Engineer: The target is a capsid cement protein from a bacterial source, possibly just one domain of it, and the binder is an antibody Fv.

Target: MITAPPQLQANGNIYPSRFVMVDPSDNAKCIQATANAKVIGVSQVGTNYPPITDSSITVAGYAAIDGQNVELHTLGQVCHVEAGDVFAAGDYLKSDGDGKAIKIATTGTTLQRYGAQALEAATAAGQKIRCYIMPGSERPAIA

Starting design: VH: EVQLVQSGAEVKKPGESLKISCKGSGYDFTEYFIGWVRQMPGKGLEWMGIIDPEPNQIRYSPSFQGQVTISADKSISTAYLQWSSLKASDTAMYYCARVSASTRMYKFWGQGTLVTVSS VL: DIQMTQSPSSLSASVGDRVTITCRASQSIKKYLNWYQQKPGKAPKLLIYAADYLDSGVPSRFSGSGSGTDFTLTISSLQPEDFATYYCQQRRGYSSTFGQGTKVEVK

A model of the two together, with the target as the first chain:
């Protein structure tokens, strides 16, 4: 397995520890993942600033800003992902509308596109939890 | 749940000032932009501008540049649209919408604020 | 400044009809195009983003296509709740432009 992350530029802003997808409007870019998206990885923590001009402008809180290369955790890596809801260790995790991790649906007819498996429980939205990155899909069992 | 609640309908006279509001709840206000859209009676949607409330960066439509002021107060999760001197032609419905910084989707909309400007 | 031109401005259709609405940009917007539905007295509702991605909860009879300058919204079998005005929106940057709208009316 190749360990190098994909080399895609952000289209818009990407927060740390969020699911990331190829931009459906421009396949040379990536974006914070949308609900139930086919994800390519999880954004890394630690890229908090835009490129600095002569004026020393500083903006905090992003993994990447528009036009920056995005550093991703990819298939087979363990990383932290931000929870969008509660879930248990072992649950398969898909993107919500903001690239946050939520448990895949266990009922219904929609193909579930997970990006990771939880390695610990989330007890509230906003928690950063350890996960194993393993993109895949599962059709829910009919109850 | 994500909600955008706009201030109530306004009846004004030409020359008066007005500031209408759009309060967001159920999400981190600073992660998203707020867009403003005008709809004159019986007409289509017109994009007015967009604000990133952190760091308070604004883009205006050329048609509205200098005509209105868009602002935000992140401490109360509220965006504003403001006129210094209303005209009768400002009579319209005004919508705010939450805009994803990454997908630029206008998915969550306020209920609209009807502004009526007549003598 | 990117202009968006919708066609037609209005159309009459019956339940069950296939409806096609087009939108043309004055310059390439790649797939930075959204479609919205609006009913009288209501805020617009997002149907499609990125030209052909259906928003969650939107019925599968709605579909979008196109890239660059020419875009199409299709309703495969019109339902009674689909009589409304439809708008395209370009959003290539953080600035945006709406088309003038297409009113879909009962025949």
């Amino acid at each position: 397995m190749i360990t190098a992350p994909p080399q895609l530029q952000a289209n818009g802003n990407i927060y740390p520890s969020r699911f990331v997808m190829v931009d459906p409007s421009d396949n040379a870019k990536c974006i914070q993942a949308t609900a139930n998206a086919k994800v390519i990885g999880v954004s890394q923590v630690g890229t908090n600033y835009p490129p600095i001009t002569d004026s020393s402008i500083t903006v905090a809180g992003y993994a990447a800003i528009d036009g920056q290369n995005v550093e991703l955790h990819t298939l087979g890596q363990v990383c932290h992902v931000e929870a969008g809801d509660v879930f248990a260790a072992g649950d398969y995790l898909k993107s919500d509308g903001d690239g946050k991790a939520i448990k895949i649906a266990t009922t219904g007819t929609t193909l579930q596109r997970y990006g990771a498996q939880a390695l610990e429980a989330a007890t509230a939205a906003g928690q950063k939890i350890r996960c194993y990155i393993m993109p895949g899909s599962e059709r829910p069992a009919i109850a | 749940e994500v909600q955008l609640v706009q201030s109530g309908a306004e009846v004004k006279k030409p020359g008066e000032s007005l500031k209408i509001s759009c309060k967001g709840s159920g999400y981190d206000f600073t992660e998203y932009f707020i867009g403003w859209v005008r709809q004159m009676p019986g007409k289509g949607l017109e994009w007015m501008g967009i604000i990133d409330p952190e760091p308070n960066q604004i883009r205006y439509s050329p048609s509205f540049q200098g005509q209105v002021t868009i602002s935000a107060d992140k401490s109360i999760s509220t965006a504003y649209l403001q006129w210094s001197s209303l005209k009768a032609s400002d009579t319209a419905m005004y919508y705010c919408a939450r805009v994803s910084a990454s997908t630029r989707m206008y998915k969550f909309w306020g209920q609209g604020t009807l502004v009526t400007v007549s003598s | 400044d990117i202009q968006m031109t919708q066609s037609p401005s209005s159309l009459s259709a019956s339940v069950g009809d296939r409806v096609t609405i087009t939108c043309r940009a004055s310059q390439s917007i790649k797939k930075y195009l959204n479609w919205y539905q609006q009913k009288p007295g209501k805020a617009p509702k997002l149907l499609i983003y990125a030209a052909d991605y259906l928003d969650s909860g939107v019925p599968s009879r709605f579909s979008g296509s196109g890239s660059g300058t020419d875009f199409t919204l299709t309703i495969s079998s019109l339902q009674p709740e689909d009589f409304a005005t439809y708008y395209c929106q370009q959003r290539r940057g953080y600035s945006s432009t709406f088309g003038q709208g297409t009113k879909v009316e009962v025949k």

How does this design sit?

Analyst: Every structure and binding effect here is a computed prediction, with nothing measured. Numbering runs sequentially along each chain; H: and L: mark the binder's heavy and light chains, and unprefixed residues are the target's.

H:Glu31 rests on Tyr15 and forms a salt bridge with Arg18, while H:Tyr32 hydrogen-bonds to Asp98 and H:Arg104 to Asn11. The light chain covers the Pro24 to Asp26 loop, where L:Lys30 pairs with Asp26, and also reaches Asn11 and Thr34.

Engineer: The first variant is H:R104N, in CDR-H3, where the arginine hydrogen-bonds to Asn11. Is that bad news for binding?

Analyst: Yes, predicted binding is worse, and the variant has no reliable placement on the target. Asparagine can hydrogen-bond too, but probably lacks the reach or charge needed here.

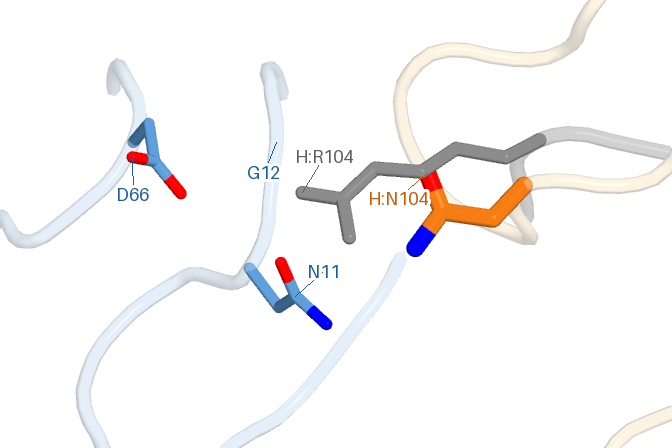
H:R104N near target Asn11, Gly12 and Asp66, with the old side chain gray, the new one orange and target residues blue. Each close-up shows one of several predicted models, with close polar atoms joined by dashes; a bond that most other predictions lack is treated as absent in the text.

Engineer: Take H:S102T with L:Y32W. The CDR-H3 serine grazes Asn11 to Asn13, Ile31 and Gln32; the CDR-L1 tyrosine bonds to Asn11 and lies against Ser25 and Asp26. Is affinity expected to increase?

Analyst: No, a large decrease is expected, with no dependable binding geometry. Both replacements add bulk and could crowd the interface, but their effects cannot be separated.

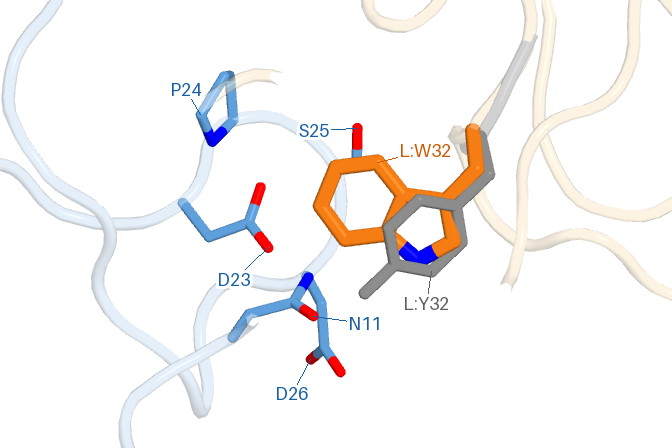
L:Y32W laid onto the earlier design's pose, near target Asn11 and Asp23 to Asp26.

Engineer: How does L:Y32E, replacing that same tyrosine alone, fare against the best design so far?

Analyst: It is predicted to fare better and is carried forward. Glutamate keeps the Asn11 hydrogen bond, though it sits near the like charges of Asp23 and Asp26. H:Asp52 gains a bond to Tyr62 and L:Tyr94 one to Asn13, while the bonds from L:Tyr49 to Thr34 and L:Lys31 to Ser25 go. Removing the ring may let the binder settle differently, outweighing the repulsion.

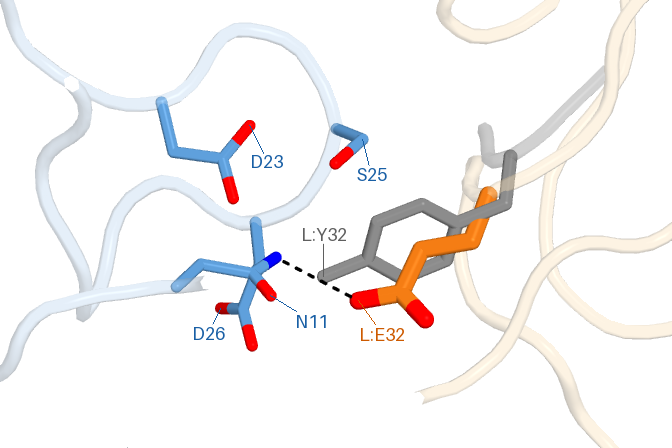
L:Y32E with target Asn11, Asp23, Ser25 and Asp26.

Engineer: Next come H:T30F and L:R91E. The CDR-H1 threonine's backbone bonds to Tyr15, and the CDR-L3 arginine bonds to Ser25. Do they hurt binding?

Analyst: Yes, badly, in the prediction, and the pose becomes uncertain. Another negative charge near the acidic Asp26 loop is a plausible cause, though the phenylalanine may contribute.

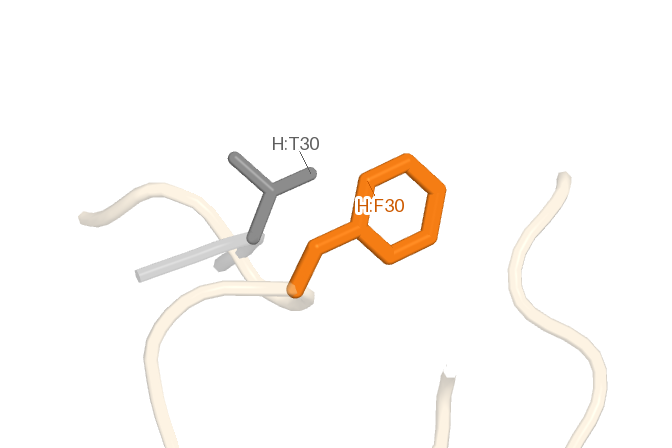
H:T30F, with no target residue close enough to be drawn.

Engineer: L:Tyr94 in CDR-L3 contacts Gly12 and Asp66 and bonds to Asn13. Should L:Y94S raise affinity?

Analyst: No, a steep drop is expected, and no trustworthy pose emerges. Serine keeps a hydroxyl, but the ring probably supplies both the contact surface and the reach to Asn13.

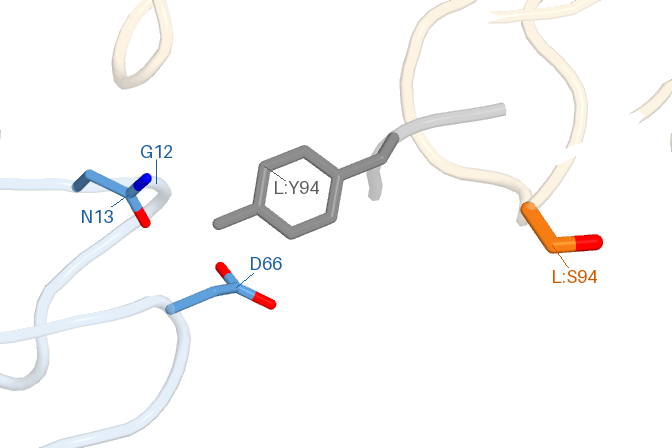
L:Y94S laid onto the earlier design's pose, beside target Gly12, Asn13 and Asp66.

Engineer: H:Thr103 brushes Ile31 and Thr34, and H:Arg104 now has a salt bridge to Asp66 as well as its Asn11 bond. How does H:T103N with H:R104E compare?

Analyst: Its predicted binding is far worse, with no settled placement. Glutamate would turn attraction to Asp66 into repulsion, although the asparagine's share is unknown.

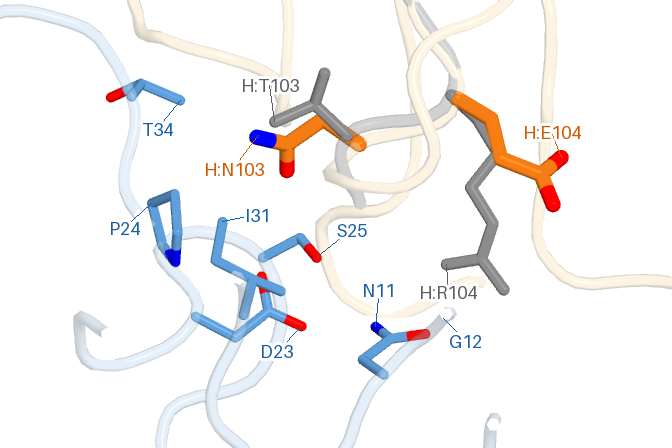
H:T103N and H:R104E laid onto the earlier design's pose, near target residues including Asn11, Ile31 and Thr34.

Engineer: H:Tyr32 in CDR-H1 lies against Asp98 and hydrogen-bonds to it. Is H:Y32F bad news?

Analyst: No, predicted binding is far better, and this becomes the best design so far. The ring still meets Asp98 without the hydrogen bond. H:Ser102 gives up contact with Ile31, leans on Gln32 and bonds to the backbones of Asn13 and Gln32. Losing the hydroxyl may free CDR-H3 to seat more snugly, so a hydrogen bond is not automatically worth keeping.

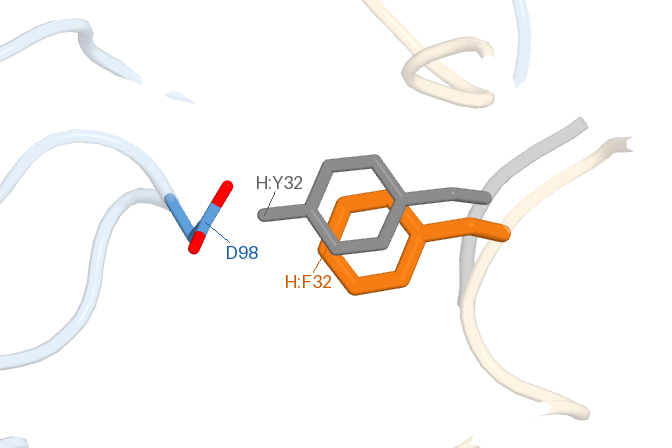
H:Y32F beside target Asp98.

Engineer: H:S102I changes that serine, and L:K30N accompanies it, changing the CDR-L1 lysine paired with Asp26. Is an affinity increase expected?

Analyst: No, a large decrease is, and the docking is unreliable. Isoleucine has no hydroxyl for the target backbone and asparagine cannot form the salt bridge; either could be responsible.

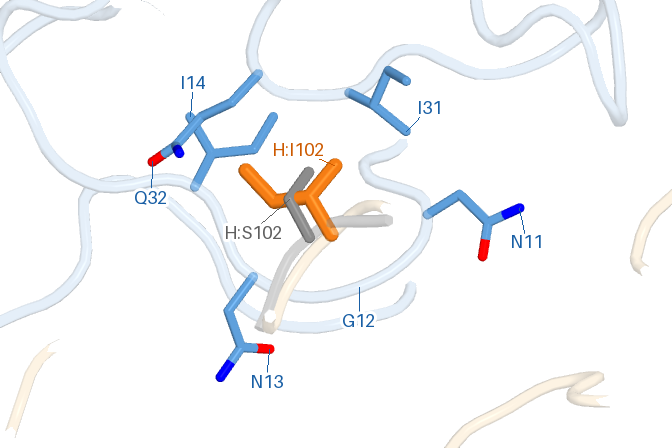
H:S102I laid onto the earlier design's pose, among target Asn11 to Ile14, Ile31 and Gln32.

Engineer: H:Ala101 makes a backbone-to-backbone bond with Asn13, and H:Thr103 lightly touches Ile31, Gln32 and Thr34. How does H:A101P with H:T103P fare?

Analyst: Better, by prediction, and both are kept. H:Pro101 retains the bond and nestles against Asn13, while H:Pro103 rests on Ile31. H:Ser102 switches its Asn13 bond to the Asn11 backbone, H:Phe33 meets Asn13, and H:Gln57 meets Ile57. Prolines restrict backbone motion and may hold CDR-H3 in a fitting shape, though neither can be credited alone.

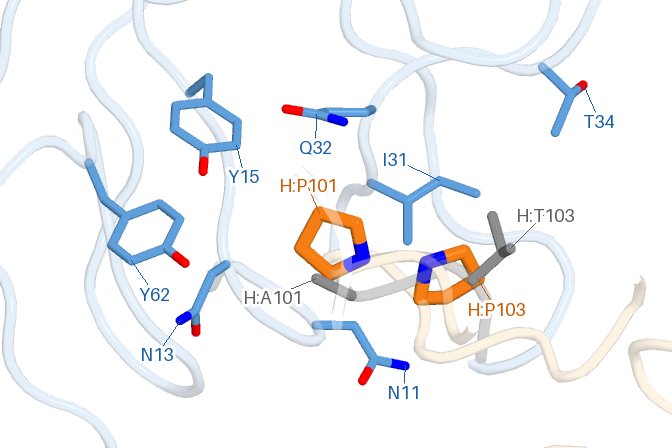
H:A101P and H:T103P with target residues including Asn13, Ile31 and Gln32.

Engineer: H:Arg104 still engages Asn11 and Asp66. Does H:R104T harm binding?

Analyst: Yes, the predicted harm is large. Threonine makes no lasting target contact, and despite small gains elsewhere, the contacts of H:Phe33 with Asn13, H:Gln57 with Ile57 and H:Ser102 against Gln32 loosen. The long, positive side chain seems to steady the wider interface.

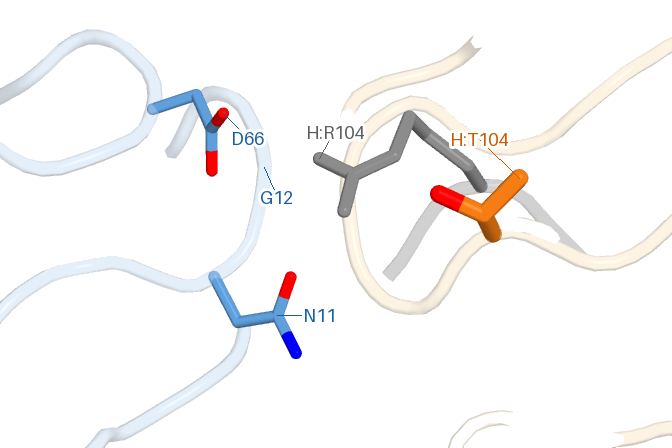
H:R104T near target Asn11, Gly12 and Asp66.

Engineer: L:Lys31 in CDR-L1 lies against Ser25 and again shares a backbone bond with it. Is L:K31H expected to strengthen binding?

Analyst: No, it is expected to weaken it. Histidine keeps both interactions, so the contacts do not explain the decline.

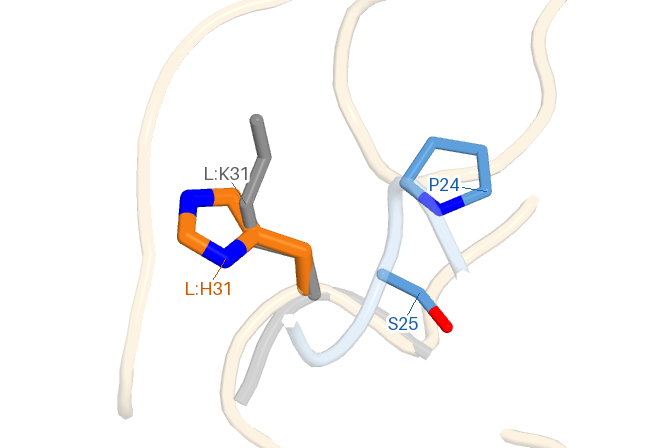
L:K31H beside target Pro24 and Ser25.

Engineer: H:Glu54 in CDR-H2 skims Tyr62. H:Ser102 sits against Gly12 and Gln32, bonding to the Asn11 and Gln32 backbones. How does H:E54S with H:S102M do?

Analyst: Far worse in the prediction, with no convincing pose. Methionine is probably too long for the serine's niche, but an effect of H:E54S cannot be excluded.

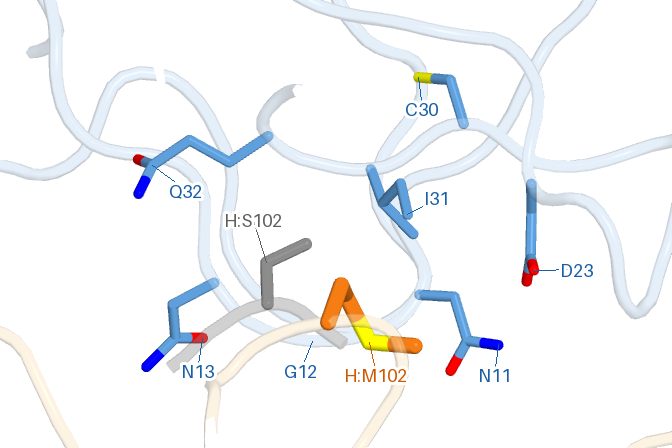
H:S102M among target residues including Asn11, Gly12 and Gln32.

Engineer: H:E31A comes with H:S102P, at that same serine. The glutamate rests on Tyr15 and bridges to Arg18 and Lys100, with acidic Glu82 nearby. Is this pair bad news?

Analyst: Yes, predicted binding is much poorer and the placement doubtful. Alanine cannot make the salt bridges, and proline cannot donate hydrogen bonds. Both losses could matter.

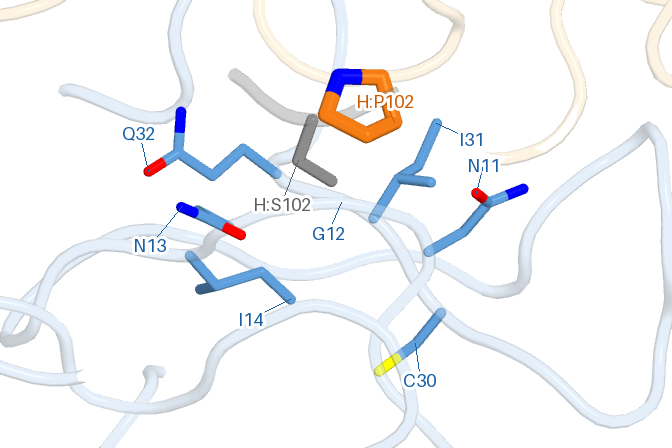
H:S102P laid onto the earlier design's pose, near target Asn11 to Ile14 and Cys30 to Gln32.

Engineer: Consider H:R104Q with L:Y94D. The arginine holds Asn11 and Asp66; the tyrosine touches Ile57 and bonds to Asn13 and the Asp66 backbone. Should affinity rise?

Analyst: No, it is expected to fall sharply, with no pose to rely on. Together they remove a positive charge and a ring beside Asp66 and add a negative charge, which probably suits that patch poorly.

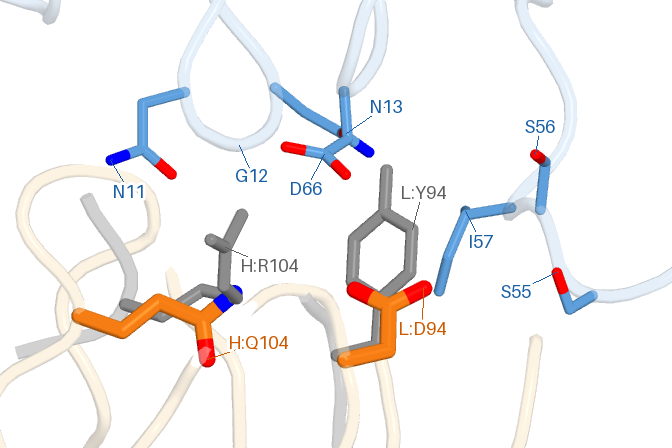
H:R104Q and L:Y94D laid onto the earlier design's pose, near target residues including Asn11, Asn13, Ile57 and Asp66.

Engineer: H:Asp52 in CDR-H2 bonds to Tyr62, and L:Arg92 in CDR-L3 sits near the like charge of Lys29. How does H:D52G with L:R92G compare?

Analyst: It is predicted to fare worse. Neither glycine holds the target. H:Arg98 gains a salt bridge to Asp98, but H:Thr30, H:Phe33 and H:Gln57 lose their contacts. The lost Tyr62 bond or floppier loops may outweigh any relief from repulsion.

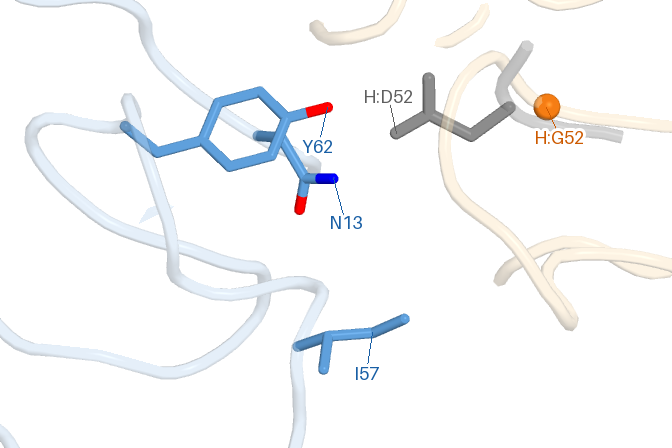
H:D52G near target Asn13, Ile57 and Tyr62.

Engineer: H:S102G alone changes the serine bonded to the Asn11 and Gln32 backbones. Is that detrimental?

Analyst: Yes, severely, as modelled, and the pose is again unresolved. Glycine cannot crowd anything, so bulk is not the whole story here. The serine probably matters for its hydroxyl and close fit.

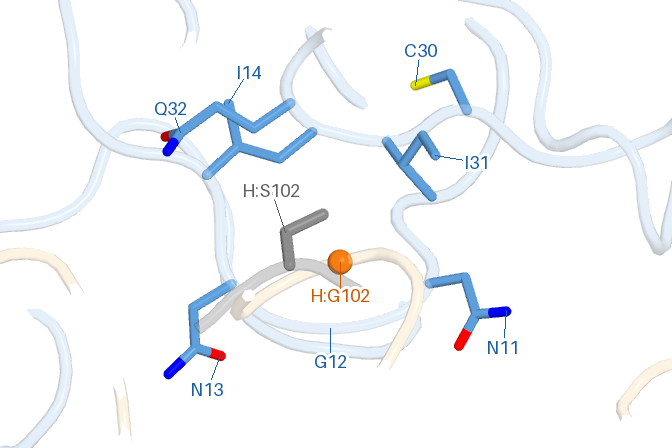
H:S102G laid onto the earlier design's pose, near target Asn11 to Ile14 and Cys30 to Gln32.

Engineer: H:Phe33 in CDR-H1 lies against Asn13. Is H:F33S expected to increase affinity?

Analyst: No, a large decrease is expected. Serine makes no stable contact, and H:Asp52 loses Tyr62, H:Gln57 loses Ile57 and H:Arg104 loses its Asn11 bond. The ring apparently supports its neighbours as well as touching the target.

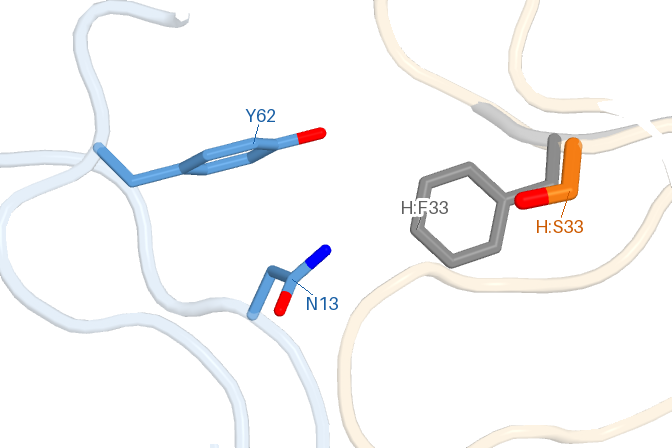
H:F33S near target Asn13 and Tyr62.

Engineer: Which design is best overall?

Analyst: The one carrying L:Y32E, H:Y32F, H:A101P and H:T103P. Its predicted binding is far better than the start's, with a confidently modelled interface, where L:Glu32 now forms a salt bridge with Lys29.

Final design: VH: EVQLVQSGAEVKKPGESLKISCKGSGYDFTEFFIGWVRQMPGKGLEWMGIIDPEPNQIRYSPSFQGQVTISADKSISTAYLQWSSLKASDTAMYYCARVSPSPRMYKFWGQGTLVTVSS VL: DIQMTQSPSSLSASVGDRVTITCRASQSIKKELNWYQQKPGKAPKLLIYAADYLDSGVPSRFSGSGSGTDFTLTISSLQPEDFATYYCQQRRGYSSTFGQGTKVEVK

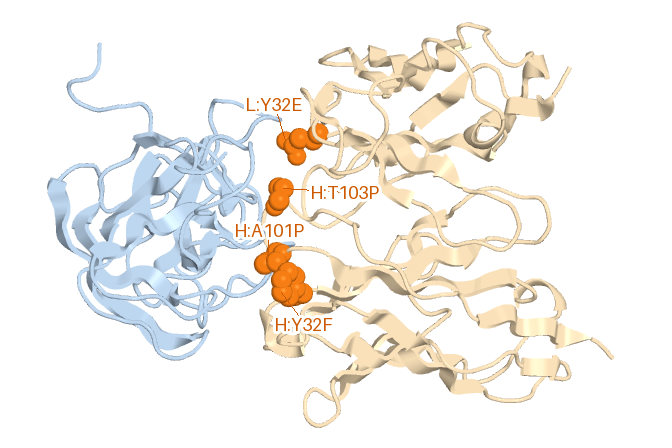
The whole final complex, with the target pale blue, the binder pale orange and side chains that differ from the start as orange spheres.

Engineer: What does this target want from a binder?

Analyst: The predictions favor a close grip on the target's Asn11 to Asn13 loop and neighbouring Gln32 and Asp66. That means a small hydroxyl side chain at H:102, a long positive one at H:104, and aromatic rings at H:33 and L:94. They also favor prolines together at H:101 and H:103, phenylalanine over tyrosine at H:32, glutamate over tyrosine at L:32, and lysine over histidine at L:31.

H:Glu31 facing Arg18 and Lys100, L:Lys30 facing Asp26, L:Arg91 facing Ser25 and H:Asp52 facing Tyr62 look worth keeping, though the evidence comes only from paired replacements. The predictions argue against replacing H:Ser102, shortening or neutralizing H:Arg104, stripping the rings from H:33 or L:94, and probably placing negative charge beside Asp66.